# Side-chain recognition between a minibinder and a YCII-related protein

The target is a YCII-related domain-containing protein from a Leptospiraceae bacterium.

Target sequence: MKQYMLVQYGFEKPTPEIMSEWKKWFDAIGARTVEQKGITATSVLDSSGMQNITADLERATGYTILTAESMQEAQSIAIQCPFITSISIFELAG

Starting binder sequence: QDPLALFDPETLEALLRFEREDMEEIRRLAAQGPDGIEEARRKLRRMIAMLNFFIRQMRFYEELQ

Predicted starting complex, target first:
């Protein structure tokens, strides 16, 4: 078993329908869940300096660390995520 | 401040329904001896994490107003 960090991007006002889709995804992950938190602020520092990412469709809005046997399995879980813009998948060093 | 005041009635009702459903399963697991109690604790942690996730999303919406 390895750990994968999934970071979802984009924000949309929660509705019962959106909340229901997220609940289904969290329930499907179930006991694989190691940690989950919302992300409230994003800054990027590069050679051009510090930029705050505030646009609703571009900012990171949460992460989930889960267990899976492979990157392929983590990807199959990520495909089911009701993300707004995108979801990044990182394999964490063991 | 009251984080639940951020939810309109329909959205709050959905959140409360999810919580009731999860608590029913948590109570069932907790009745199954020591292994069930440990599983119930894990599911309770996940329910709390999900609640906090939705609260953060609603706070973002309020802050944009």

All structures and binding outcomes here are computed predictions, with no measured affinities behind them.

1. The first design makes the substitution R46T in the binder's second helix. R46 lies against the target's loop residues G30 and T33 and hydrogen-bonds to the G30 backbone. The predicted interface is likely worse than that of the starting design, which remains the running best. T46 touches the target's F26 but is probably too short to reach the loop. The binder's K43 also comes close to the target's K23, pairing two positive charges.

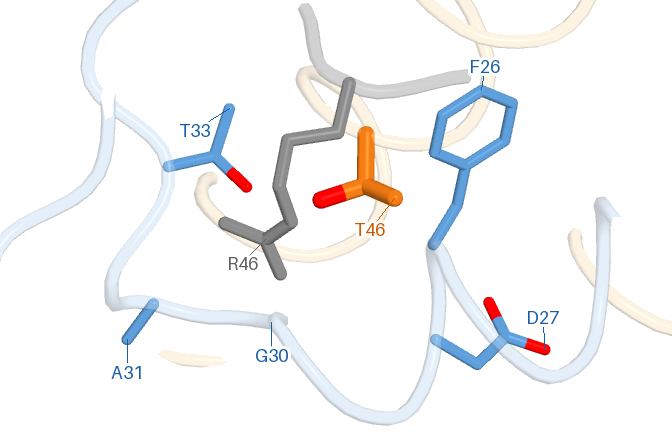
R46T beside target F26, G30 and T33, with the old side chain gray, the new one orange and target residues blue. Throughout, dashed lines are the polar contacts of just the one model drawn; the text follows the consensus of the predictions, so the two can differ.

2. E10D and F18L shorten two side chains in the binder's first helix. E10 touches the target's P16, while F18 covers M19, S20 and K23 on a target helix. Think of the pair as a large downgrade to predicted binding. No reliable bound arrangement emerges. Leucine may cover the helix less well than a flat ring does, but the two effects cannot be separated.

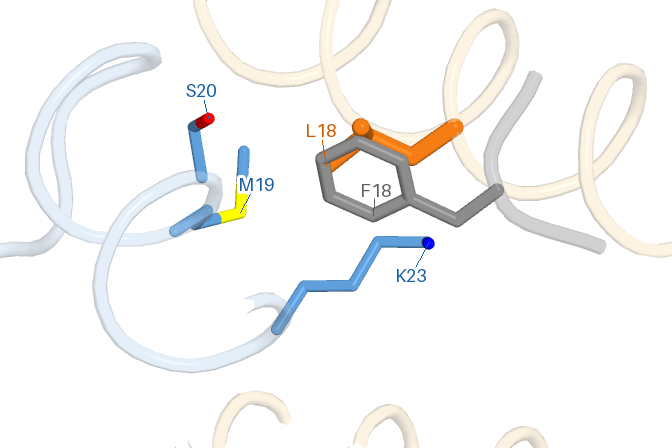
F18L with target M19, S20 and K23.

3. This design combines F18R, D22W, M50Q and F54M. Beside F18, the binder's D22 forms a salt bridge with the target's K23, though it also lies near the like-charged D27. From the second helix, M50 meets target K23 and F26, and F54 meets M19 and W22. After these substitutions, the predicted affinity is much lower, and the binder's placement is uncertain. Removing two phenyl rings and a salt bridge while adding polar groups plausibly disrupts a largely hydrophobic contact.

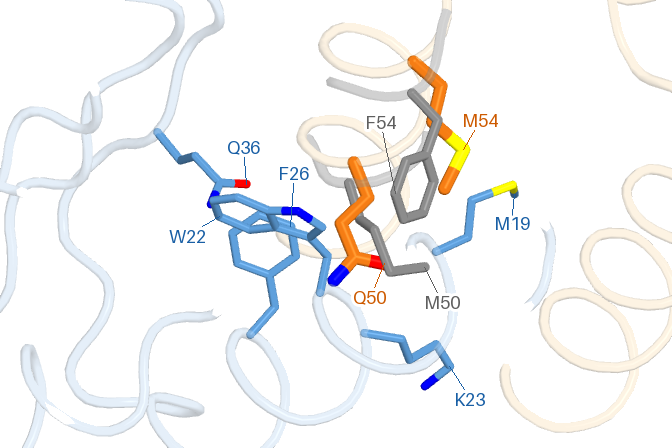
M50Q and F54M, laid onto the earlier design's pose, with target M19, W22, K23 and F26.

4. F18Y adds a single hydroxyl to the binder ring that rests on the target's M19, S20 and K23. The modelled interface is likely far worse than that of the running best. With no dependable model of the complex, the cause is open: the hydroxyl may lack room, or may shed water without finding a hydrogen-bond partner. Aromatic character alone appears insufficient here.

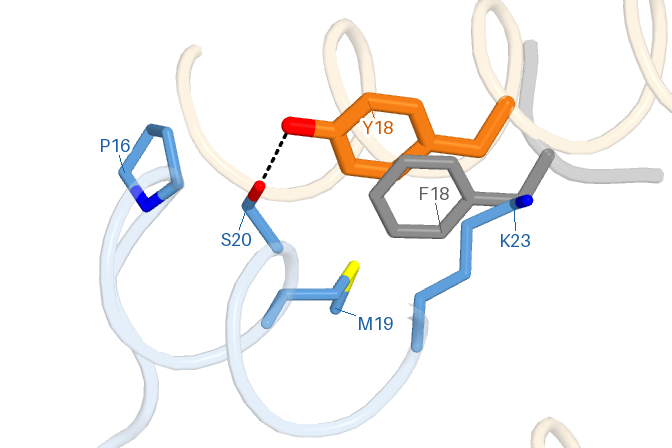
F18Y with target P16, M19, S20 and K23.

5. A14E enlarges a first-helix residue that touches the target's P16, and R46V replaces the arginine bonded to the target's G30. The pair amounts to a downgrade in predicted binding. E14 still touches P16. V46 contacts target F26 and G30 but cannot make the side-chain hydrogen bond, and the binder's F60 loses contact with target F11. The missing bond echoes design 1, although the glutamate may also contribute.

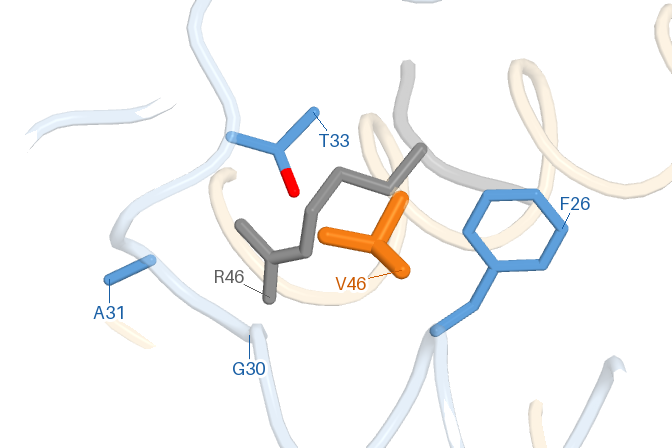
R46V with target F26, G30, A31 and T33.

6. F18L and F54M replace two binder rings that share the target's M19, with F18 also reaching S20 and K23, and F54 reaching W22. After both substitutions, the computed affinity is much lower. The complex cannot be modelled with confidence. Both replacements are hydrophobic, which suggests that size and shape matter at one or both positions.

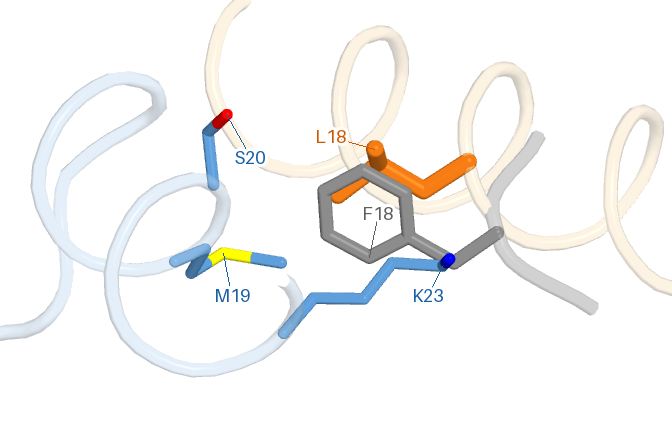
F18L beside target M19, S20 and K23.

7. E10K, F18R, M50R and F54G alter four binder residues that together span the target helix from P16 to F26. The predicted interface is likely far worse than that of the running best, and no trustworthy pose is found. The arginines could bring positive charge close to the target's K23, while glycine removes the contact surface facing M19 and W22 and tends to destabilize a helix. Any of these might contribute.

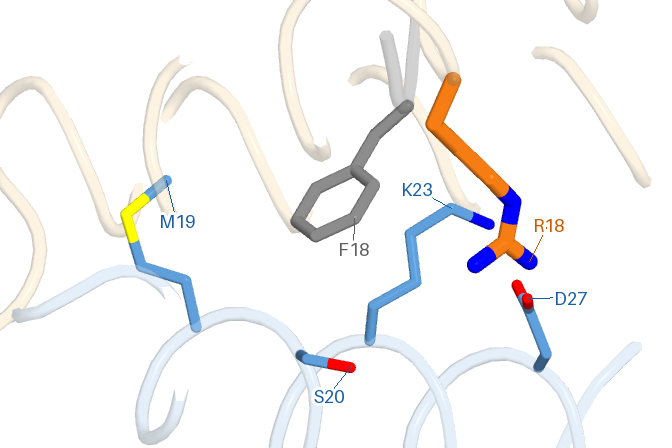
F18R, laid onto the earlier design's pose, with target M19, S20, K23 and D27.

8. The next design carries L15I, R46Y, M50L and Q57E. On the target, L15 touches M19, R46 holds the G30 loop, M50 meets K23 and F26, and Q57 rests against F11. Think of the set as a large downgrade to expected binding. The binder's position is unresolved, so no one substitution can be blamed. Branched side chains may fit differently from those they replace, and tyrosine is unlikely to reproduce arginine's hydrogen bond.

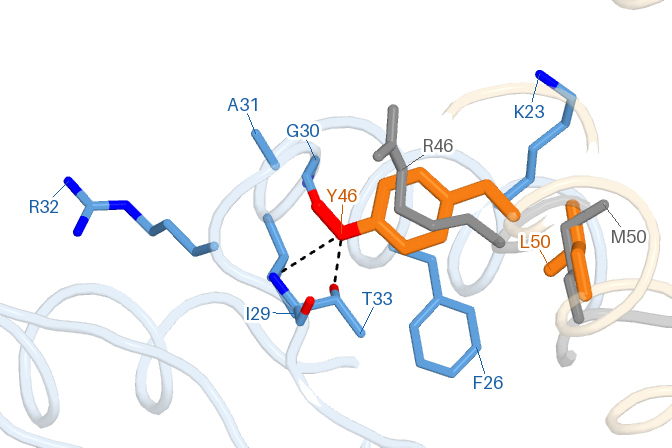
R46Y and M50L with target K23, F26, G30 and T33.

9. R46K keeps a positive charge at the position facing the target's G30 and T33. F60L, near the end of the second helix, replaces a ring touching target F11 and R59. After these substitutions, the predicted affinity is lower. L60 keeps both neighbors. K46 leaves the loop for a hydrogen bond to the target's F26 backbone and a salt bridge with D27. These new polar contacts do not bring a net gain for the pair.

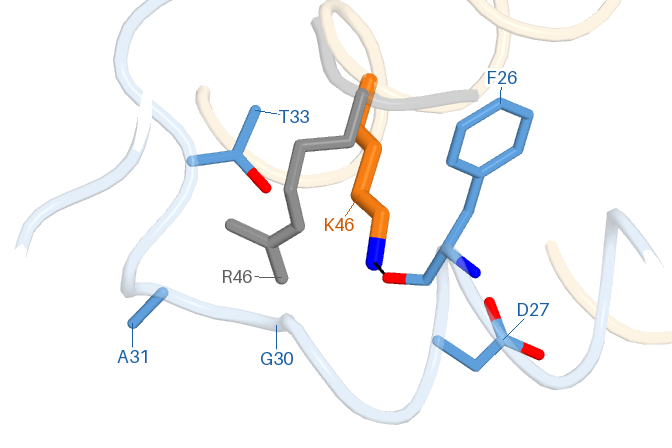
R46K with target F26, D27, G30 and T33.

10. F18I changes the binder residue over target M19, S20 and K23, and F53H changes the ring against target W22 and F26. The modelled interface is likely worse than that of the running best, still the starting design. No convincing bound structure is obtained. Isoleucine lacks the broad face of phenylalanine, and histidine may be too polar for its aromatic neighbors, but both explanations are tentative.

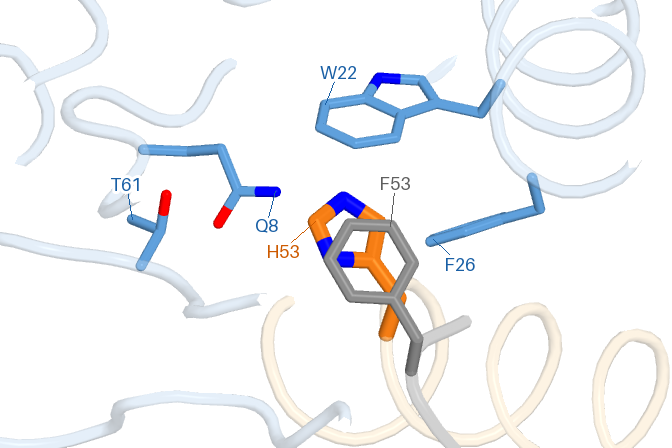
F53H with target Q8, W22, F26 and T61.

11. F60L now appears alone, at the binder position touching the target's loop residues F11 and R59. It counts as an upgrade to predicted binding, and this design becomes the running best. L60 keeps the same partners, so the contacts do not explain the gain; a smaller hydrophobic group may simply fit more easily. The comparison points to R46K as the cost in design 9, suggesting that position 46 needs arginine's reach and hydrogen-bonding geometry as well as any benefit from its charge.

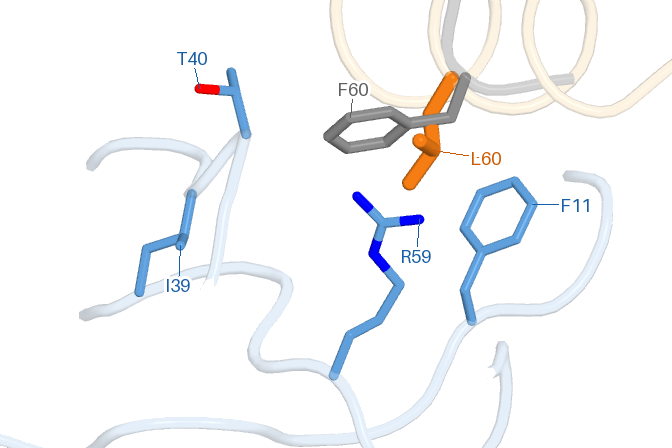
F60L with target F11, I39, T40 and R59.

12. T11Q and Y61W are added to the L60 design. In that model the binder's T11 touches target T15, P16 and M19, while Y61 lies against target F11 and K13. After these substitutions, the predicted affinity is higher, and both are carried forward. Q11 keeps M19 and hydrogen-bonds to the target's P14 backbone, while W61 retains the tyrosine's partners. The binder's A14 loses contact with P16. The new bond, the broader ring or both could account for the gain.

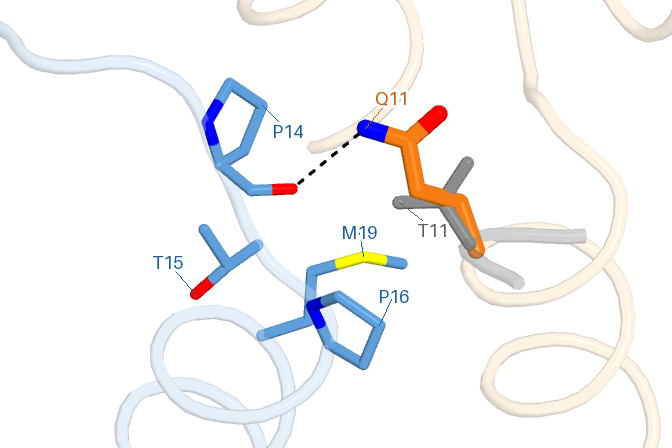
T11Q with target P14, T15, P16 and M19.

13. F18V puts a small, branched side chain in place of the binder ring spanning target M19, S20 and K23. The predicted interface is likely far worse than that of the running best. V18 reaches only K23. The binder's A14 regains P16, but R46 loses its bond to G30 and its contact with T33, and R56 leaves target T40. Since tyrosine also fares badly, phenylalanine seems to supply a close fit that helps seat the whole binder.

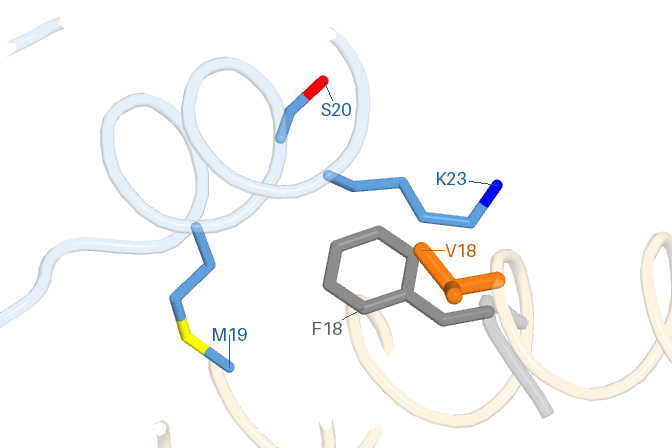
F18V with target M19, S20 and K23.

14. R42A and R56N remove two arginines from the second helix. R42 has no lasting contact with the target, whereas R56 touches its G38 and T40. Think of the pair as an upgrade to predicted binding; it joins the running best. A42 likewise stays clear of the target, and N56 keeps only G38. No new contact explains the improvement, though shedding long, flexible, charged side chains may lower the cost of association.

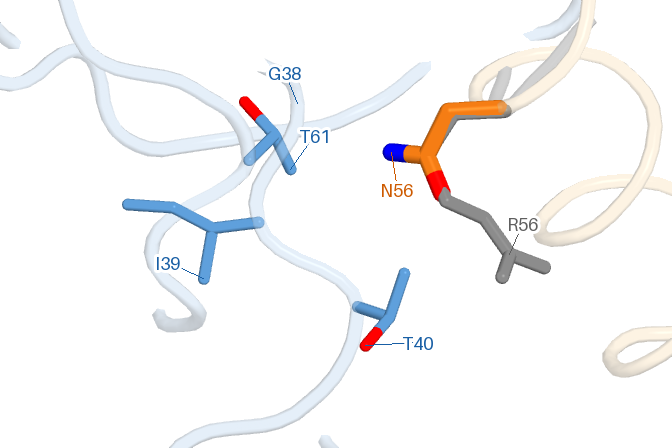
R56N with target G38, I39, T40 and T61.

15. This design combines D8E, E10D, L51R and L64S. The binder's D8, in a loop, and L51, in the second helix, have no persistent target partners. E10 only grazes target P16, and L64 rests on target F11. After these substitutions, the computed affinity is higher, and all four are kept. E8 forms a salt bridge with target K13, plausibly through its extra reach, and D10 settles against P16. R51 stays off the interface, while S64 just brushes target F11 and D56. Elsewhere, N56 hydrogen-bonds to the target's I39 backbone, and binder A14 and M58 meet M19 as L15 leaves it. The new polar contacts may help, but no substitution is isolated.

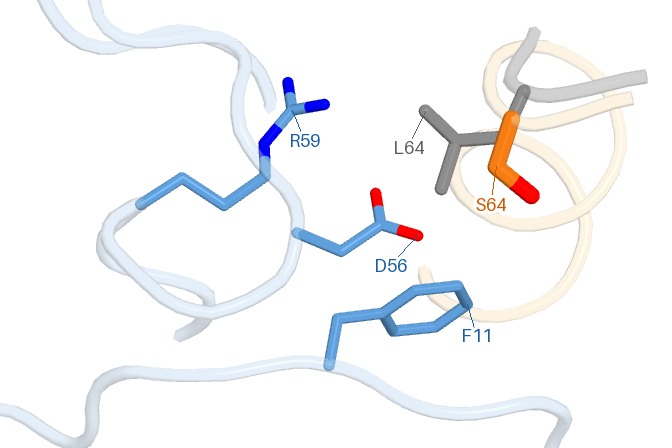
L64S with target F11, D56 and R59.

16. Q11W and S64M enlarge two binder residues. Q11 bonds to the target's P14 backbone and touches M19, while S64 lightly meets target F11 and D56. The modelled interface is likely far worse than that of the running best. Yet W11 keeps a bond to P14 and spreads across target K13 through P16 and M19, and M64 sits more firmly on F11 and D56. The binder's L60 gains target R59, but N56 loses G38 and its bond to I39, and M58 loses M19. The added bulk may shift the binder, trading established contacts for local ones.

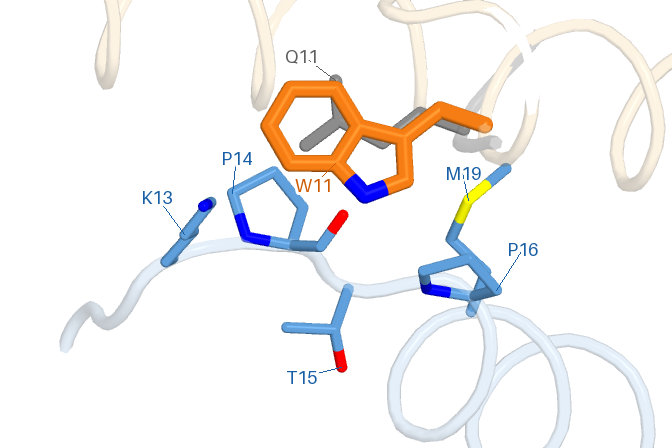
Q11W with target K13, P14, T15, P16 and M19.

The best overall is design 15, which carries D8E, E10D, T11Q, R42A, L51R, R56N, F60L, Y61W and L64S. It is predicted to bind far better than the starting design, and its interface is modelled with confidence.

Final binder sequence: QDPLALFEPDQLEALLRFEREDMEEIRRLAAQGPDGIEEARAKLRRMIAMRNFFINQMRLWEESQ

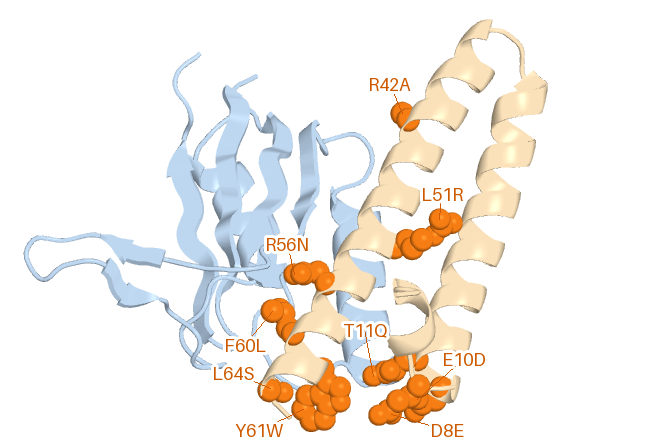
The final complex, with the target pale blue, the binder pale orange and side chains that differ from the start as orange spheres.

The predictions favor a closely fitted hydrophobic center against the target helix bearing M19, W22, K23 and F26. Binder F18 has the clearest support, since every design that replaces it fares worse. M50, F53 and F54 complete this surface, although they are only ever changed alongside other residues. Near the target's F11, the models prefer leucine to phenylalanine at binder position 60 and accommodate tryptophan at 61.

Around this center, the predictions favor polar side chains that reach the target's backbone: R46 to G30 and, on less direct evidence, Q11 to P14 and N56 to I39. The best model also pairs binder E8, D22 and E63 with target K13, K23 and R59, respectively. The changes to avoid, by these predictions, are shrinking or hydroxylating F18, replacing R46 even with lysine, and adding bulk at binder positions 11 and 64 together.